Client: What surface of the target does the binder cover?

Consultant: A mostly helical patch on the alpha-D-phosphohexomutase C-terminal domain-containing protein from Haloplanus rallus. Structures and outcomes alike come from computed predictions, with nothing measured in a lab.

Client: The target is: MWPAETLCPDGPLAACKLAELVATNGPLADLVAEIPTYPIRRQNIEVAAPEKATLIDRVASLVTERYDASSITTLDGVRIETETGWMLIRASGTQPLVRLTAEARTDDDVERLLAEAENLVATARSEE

The binder, a nanobody numbered sequentially along its chain, starts as: QVQLQESGGGLVQAGGSLRLSCAASERTRRIFAVGWFRQAPGREREFLAQIYWAAGRAYYAESVKDRTTISRDNAKNTVYLEMNNLNADDTGIYFCAAALGSTTDSEEDYDYWGQGTQVTVSS

Computed backbone of the complex, before any changes:
């Protein structure tokens, strides 16, 4: 999605904007290259089913101590925005695991965010 | 608060190895990561390596990753830095630092610093 000066909530505006860019900028291949594609990766951590909810609560507490409240969302697991991207730590609904998800502008930054999330989970487990 | 003490510095022959230790004054859940930095004379301090305390995952500066290992012993509240194949450019003061919050490998993210230990590489 292109966050222009004013982005209309209607879906057709995005299609109109792409058509305008093609008319003024040349081949579609060049325009597609301008749309950023950000790496996103996931990692699973095995956690016994009865412990998942307690672990997520402890992760949320740790995150509150370490990150600004404005960067944290806890509606579905624990999501943290950072200057390089975001990470999410969430319990699987059906499987005995916790999922780590990270997205950033570079592969290196995604790897760092996943490692940070892994460390948050490991820290929460070691305080048991 | 956290106090950090480096040891293991001194004079090392070119082509040799250094092995540094960073002892924390006490084990604490508040330590999130430990990093190693160095400062050569007349230069800015540079990041070398970081290890996440609980997970044990390490990160290295690109310039040294092929010859550097960071590790930790949580029972001793100690982090180690090993670097091989030393040369004159490795001369400087080596610092360990602890981060209590999230880290990026920027100096700004580290909250507590050791006093540093001198490493001198002779030819």
């Amino acid at each position: 999605m292109w966050p222009a000066e004013t982005l209309c909530p209607d879906g057709p505006l995005a299609a109109c904007k792409l058509a305008e860019l093609v008319a003024t900028n040349g081949p579609l291949a060049d325009l597609v290259a301008e749309i950023p594609t950000y790496p996103i990766r996931r990692q699973n951590i095995e956690v016994a089913a009865p412990e998942k909810a307690t672990l997520i609560d402890r992760v949320a507490s740790l995150v509150t101590e370490r990150y600004d409240a404005s960067s944290i969302t806890t509606l579905d697991g624990v999501r943290i925005e950072t200057e390089t991207g975001w990470m999410l730590i969430r319990a699987s609904g059906t499987q005995p695991l916790v999922r780590l998800t990270a997205e950033a502008r570079t592969d290196d930054d995604v790897e760092r965010l996943l490692a940070e999330a892994e460390n948050l989970v490991a820290t929460a487990r070691s305080e048991e | 608060q956290v106090q950090l003490q480096e040891s293991g510095g001194g004079l090392v022959q070119a082509g040799g190895s250094l092995r540094l230790s960073c002892a924390a004054s006490e084990r604490t859940r508040r330590i999130f990561a430990v990093g190693w930095f160095r400062q050569a004379p007349g230069r800015e301090r540079e990041f070398l390596a970081q290890i996440y305390w609980a997970a044990g995952r390490a990160y290295y500066a690109e310039s040294v990753k092929d010859r550097t290992t960071i590790s930790r012993d949580n029972a001793k509240n100690t982090v180690y830095l090993e670097m091989n194949n030393l040369n004159a450019d490795d001369t400087g003061i080596y610092f360990c630092a602890a981060a209590l919050g999230s880290t990026t490998d920027s100096e700004e993210d580290y909250d507590y610093w050791g006093q540093g230990t001198q490493v001198t590489v002779s030819s």

Each step changes the parent sequence, the best binder so far. What about asparagine in place of Tyr52 and valine in place of Tyr59, both in CDR2?

Consultant: Tyr52 lies against the target's Ala115, Glu116 and Asn119. Tyr59 covers the target's Arg112 and Ala115 and hydrogen-bonds to its Glu111 backbone. Computed binding goes down sharply, with no reliable placement for the binder. Smaller side chains probably leave the helix uncovered, though neither swap can be blamed individually.

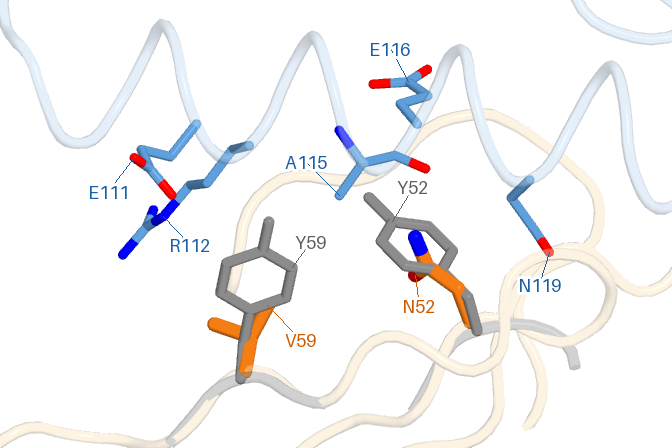
Asparagine and valine in place of Tyr52 and Tyr59, overlaid on the parent's pose, with old side chains gray, new ones orange and target residues, including Arg112, Ala115 and Asn119, blue. The close-ups each come from a single predicted structure, whose polar contacts are dashed; the text counts only contacts that most of the models share.

Client: And leucine in place of Phe32, in CDR1?

Consultant: Phe32 touches the target's Arg66, Glu116, Asn119 and Leu120, with a backbone hydrogen bond to Asn119. The swap is expected to help and joins the parent sequence. Leucine keeps that bond and rests against the target's Leu120 and Thr123, where a smaller hydrophobic group may fit more comfortably.

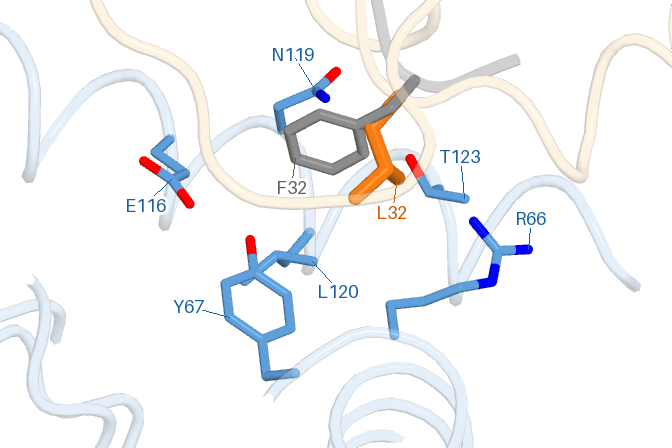
Leucine in place of Phe32, with target Arg66, Asn119, Leu120 and Thr123.

Client: Glutamine in place of Ala55, with phenylalanine in place of Thr103?

Consultant: Ala55, in CDR2, sits against the target's Glu118 and Asn119, its backbone hydrogen-bonded to Asn119. Thr103, in CDR3, grazes the target's Arg112 and Glu116. This variant ranks far lower, and its position is uncertain. Either larger side chain could crowd the interface.

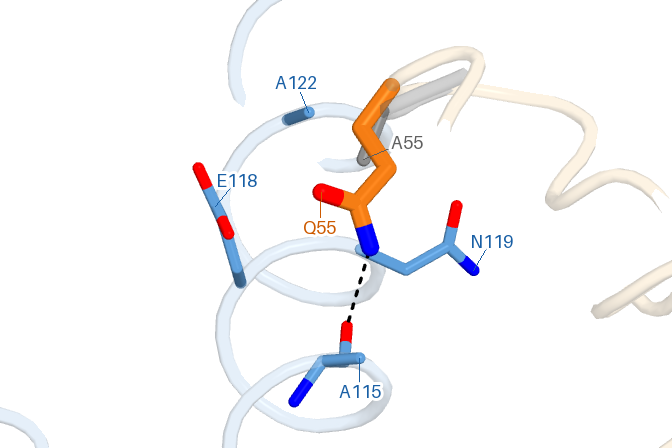
Glutamine in place of Ala55, with target Glu118, Asn119 and Ala122.

Client: What does serine in place of Arg57 do?

Consultant: This CDR2 arginine leans on the target's Ala115 and forms a salt bridge with its Glu118. The modelled interaction gets weaker. Serine hardly reaches Ala115, and the binder's Gln50 loses a hydrogen bond to the target's Arg112. The cause could be the missing charge or the missing bulk.

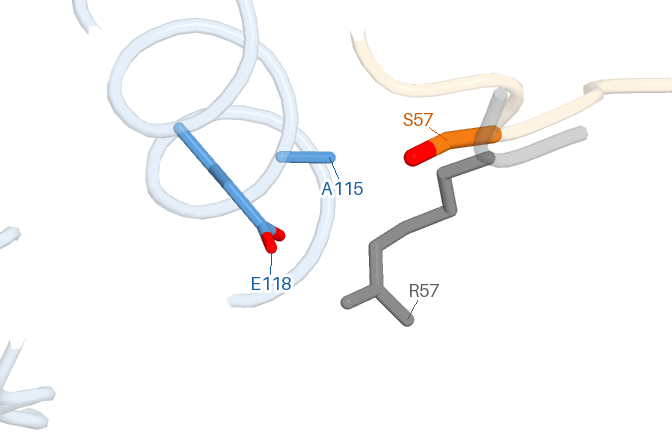
Serine in place of Arg57, with target Ala115 and Glu118.

Client: How about glutamine in place of Asp105, in CDR3?

Consultant: Asp105 makes a salt bridge with the target's Arg112. The swap is predicted to diminish binding greatly. Glutamine still hydrogen-bonds to Arg112, but the binder's Gln50 stops doing so, while its Leu32 gains contact with the target's Arg66. A longer, neutral side chain may upset the arrangement around Arg112.

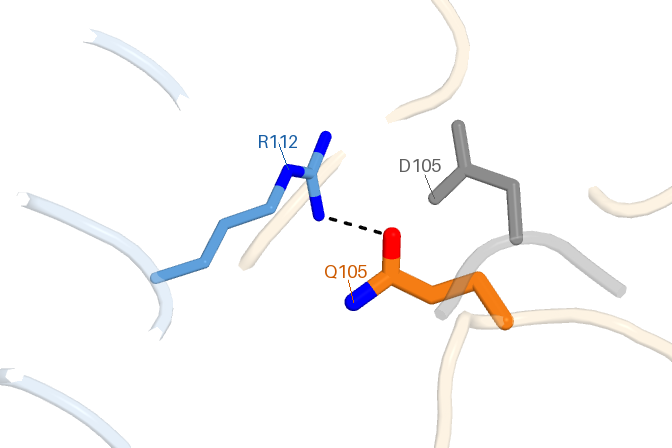
Glutamine in place of Asp105, with target Arg112.

Client: Next door, isoleucine in place of Thr104?

Consultant: Thr104 makes a backbone hydrogen bond with the target's Arg112. The swap is expected to hurt badly, and no dependable pose emerges. Isoleucine keeps threonine's branching but is larger and lacks the hydroxyl, and either difference might disturb the loop.

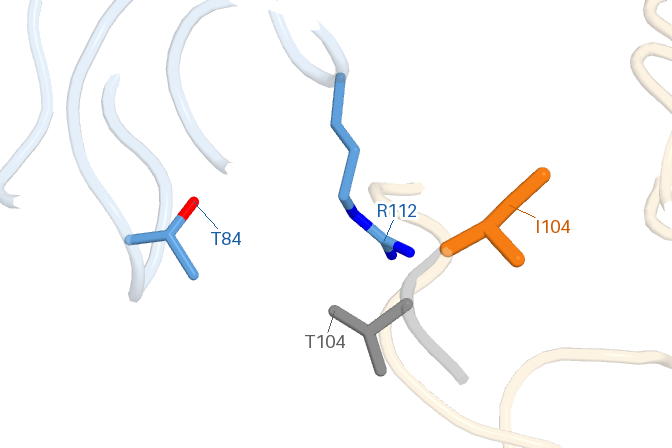
Isoleucine in place of Thr104, with target Thr84 and Arg112.

Client: And serine in place of Thr104?

Consultant: Starting from the same threonine and its bond to the target's Arg112, computed binding again goes down steeply. The bond survives and the binder's Leu32 picks up the target's Arg66, so the contacts don't explain the drop. Perhaps the loop needs threonine's hydroxyl and methyl together.

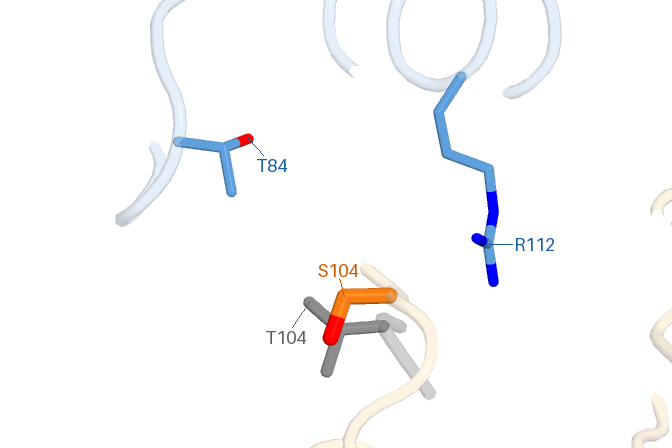
Serine in place of Thr104, with target Thr84 and Arg112.

Client: Valine in place of Gln50, in CDR2?

Consultant: Gln50 hydrogen-bonds to the target's Arg112. The modelled interaction gets much weaker, and the binder has no convincing placement. Valine's short, nonpolar side chain cannot make that bond, which probably matters beside a charged arginine.

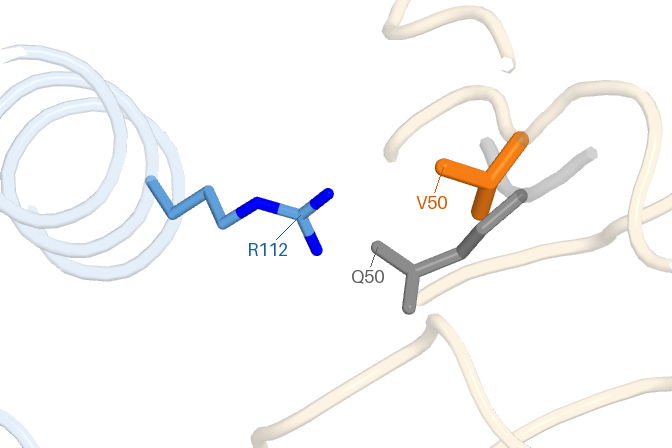
Valine in place of Gln50, with target Arg112.

Client: What about serine in place of Ala55?

Consultant: The alanine nestles against the target's Glu118 and Asn119. Serine ranks lower. It keeps the Asn119 contact and backbone bond but loses Glu118, and the binder's Leu100 loses its backbone hydrogen bond to the target's Arg66. Even an added hydroxyl may shift how the binder sits.

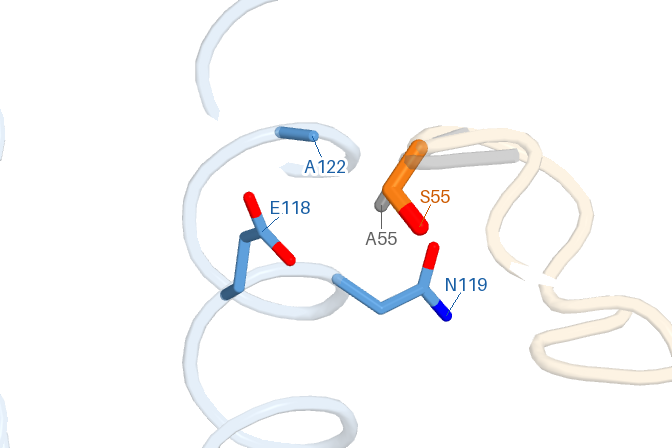
Serine in place of Ala55, with target Glu118, Asn119 and Ala122.

Client: Isoleucine in place of Arg57?

Consultant: Arginine supplies contact with the target's Ala115 and the salt bridge to its Glu118. The swap is predicted to boost binding and enters the parent sequence. Isoleucine gives up the bridge but stays against Ala115. Serine gave up both, so nonpolar coverage seems to matter more here than charge.

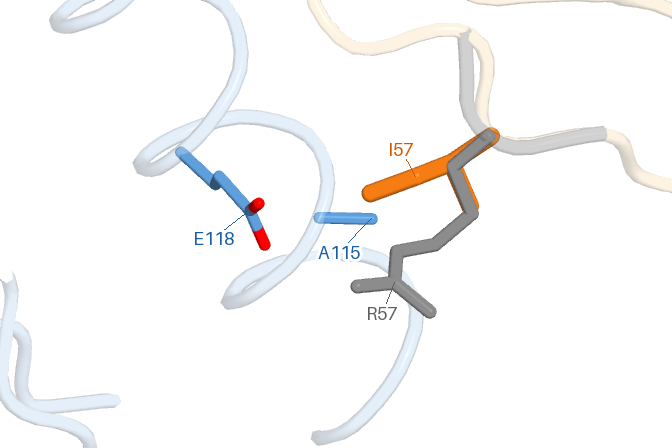
Isoleucine in place of Arg57, with target Ala115 and Glu118.

Client: Arginine in place of Leu32, with glutamate in place of Asp105?

Consultant: Leu32 now touches the target's Tyr67, Leu120 and Thr123 and keeps its backbone bond to Asn119, while Asp105 pairs with the target's Arg112. The combination is expected to hurt greatly, leaving the pose unresolved. Arginine may bring charge into a hydrophobic spot, or glutamate may be too long; their effects cannot be separated.

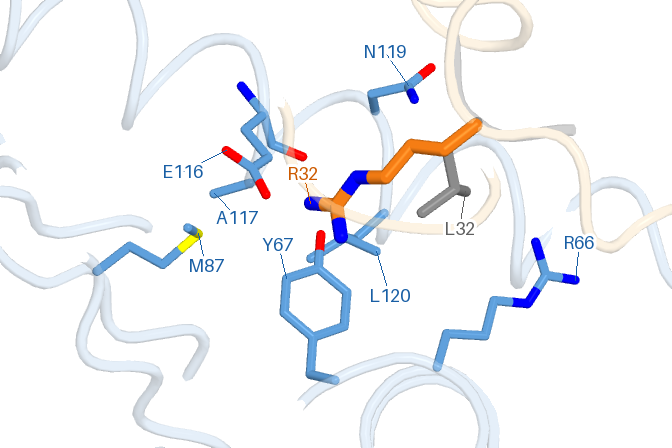
Arginine in place of Leu32, overlaid on the parent's pose, with target Arg66, Tyr67, Asn119 and Leu120.

Client: Aspartate in place of Arg29, with serine in place of Asp105?

Consultant: Arg29, in CDR1, only brushes the target's Arg66, Thr123 and Glu127, and Asp105 has its salt bridge to the target's Arg112. Computed binding stays about the same, and the parent sequence stands. Asp29 skims Arg66, Ser105 skims Arg112, and the binder's Leu32 leaves the target's Leu120. The bridge may be dispensable, with glutamine's trouble lying in its length, or one swap may offset the other.

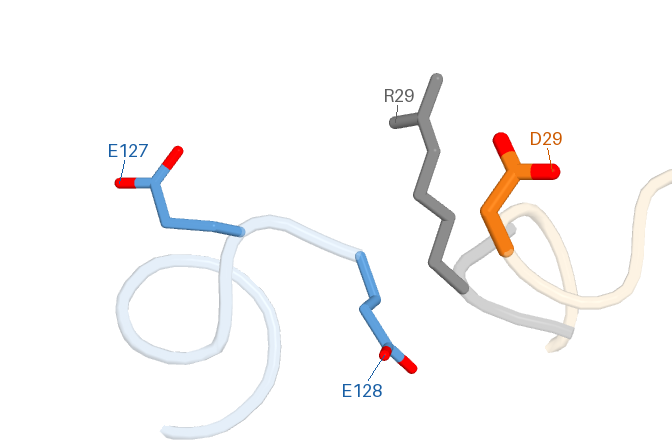
Aspartate in place of Arg29, with target Glu127 and Glu128.

Client: Serine in place of Arg30, with histidine in place of Ser102?

Consultant: Arg30, in CDR1, forms a salt bridge with the target's Glu65 and a backbone hydrogen bond with its Arg66, whose positive charge lies close by. Ser102, in CDR3, touches the target's Tyr67 and hydrogen-bonds to its Glu116. The modelled interaction gets stronger, and both swaps join the parent sequence.

Ser30 keeps the backbone bond, shedding both the bridge and the like-charge pairing. His102 keeps the hydrogen bond and spreads across the target's Tyr67, Thr82 and Glu116. The binder's Thr104 regains its backbone bond to the target's Arg112, although its Asp109 comes near the target's similarly charged Glu83. Less repulsion at Arg66, the ring's broader contact, or both could explain the gain.

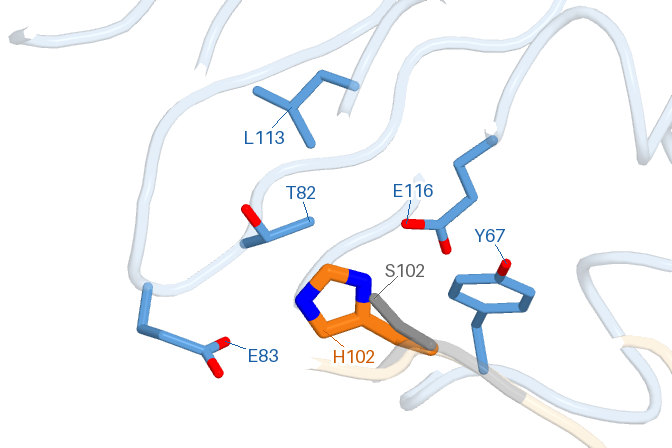
Histidine in place of Ser102, with target Tyr67, Thr82 and Glu116.

Client: Glutamate in place of Ala55?

Consultant: Ala55 still fits against the target's Glu118 and Asn119. Computed binding goes down a long way, with no trustworthy pose. Repulsion from Glu118 may contribute, but neutral serine also ranks lower, which suggests a shortage of room.

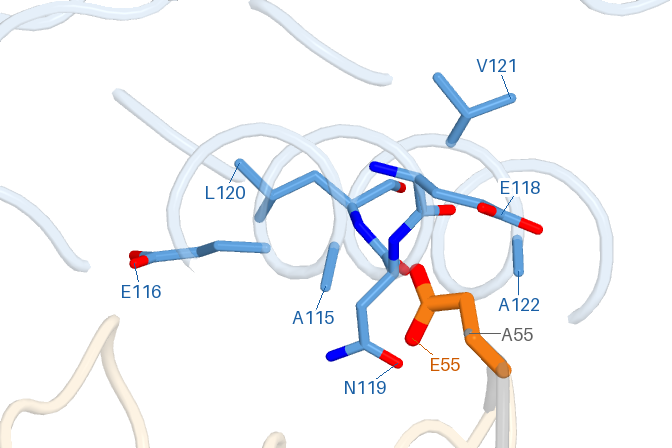
Glutamate in place of Ala55, overlaid on the parent's pose, with target Glu118, Asn119 and Ala122.

Client: Histidine in place of Leu32, with arginine in place of Ala55?

Consultant: Leu32 meets the target's Tyr67, Leu120 and Thr123, Ala55 meets its Glu118, and both hold its Asn119 through backbone bonds. The pair is predicted to diminish binding severely, and the binder cannot be placed reliably. A polar ring at 32 or bulk at 55 could be responsible.

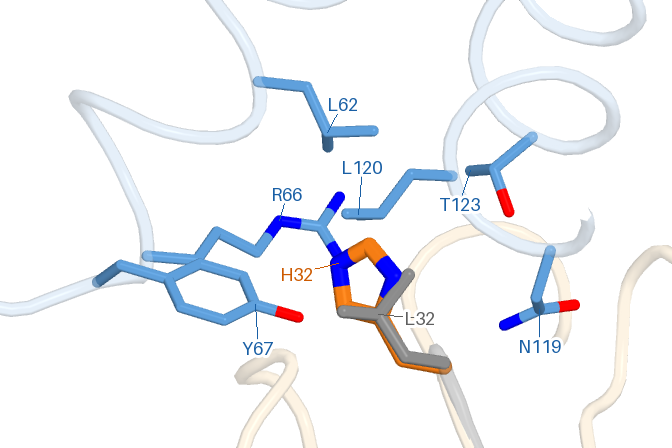
Histidine in place of Leu32, overlaid on the parent's pose, with target Tyr67, Leu120 and Thr123.

Client: Which design comes out best overall?

Consultant: The one carrying Ser30, Leu32, Ile57 and His102. It ranks far higher than the start, with a confidently predicted interface: QVQLQESGGGLVQAGGSLRLSCAASERTRSILAVGWFRQAPGREREFLAQIYWAAGIAYYAESVKDRTTISRDNAKNTVYLEMNNLNADDTGIYFCAAALGHTTDSEEDYDYWGQGTQVTVSS

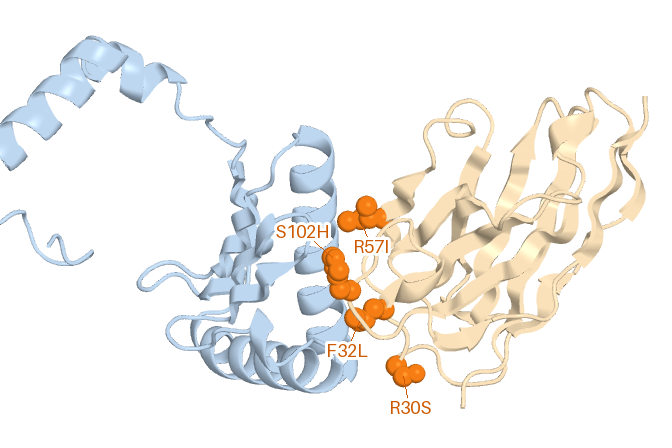
The whole final complex, with the target pale blue, the binder pale orange and side chains that differ from the start as orange spheres.

Client: So what does this target want from a binder?

Consultant: The predictions favor close coverage of its helix from Glu111 to Thr123. On the binder, that means leucine at 32 against the target's Leu120, nonpolar bulk at 57 over its Ala115, and little alanine at 55. The backbones of binder residues 32, 54 and 55 hold the target's Asn119, and those of 30 and 100 hold its Arg66.

Around the target's Arg112, they favor keeping the binder's polar Gln50 and Thr104, with Asp105 the safest choice at its position. The tyrosines at 52 and 59 are favored as a pair, as are serine at 30 and histidine at 102.

They argue against enlarging 55, shrinking 57 to serine, putting valine at 50, replacing Thr104 even with a close relative, or lengthening 105. Charged or polar residues at 32 look risky, though they appear only alongside other swaps. Overall, fit seems to count for more than salt bridges: the best design gives up those at 30 and 57.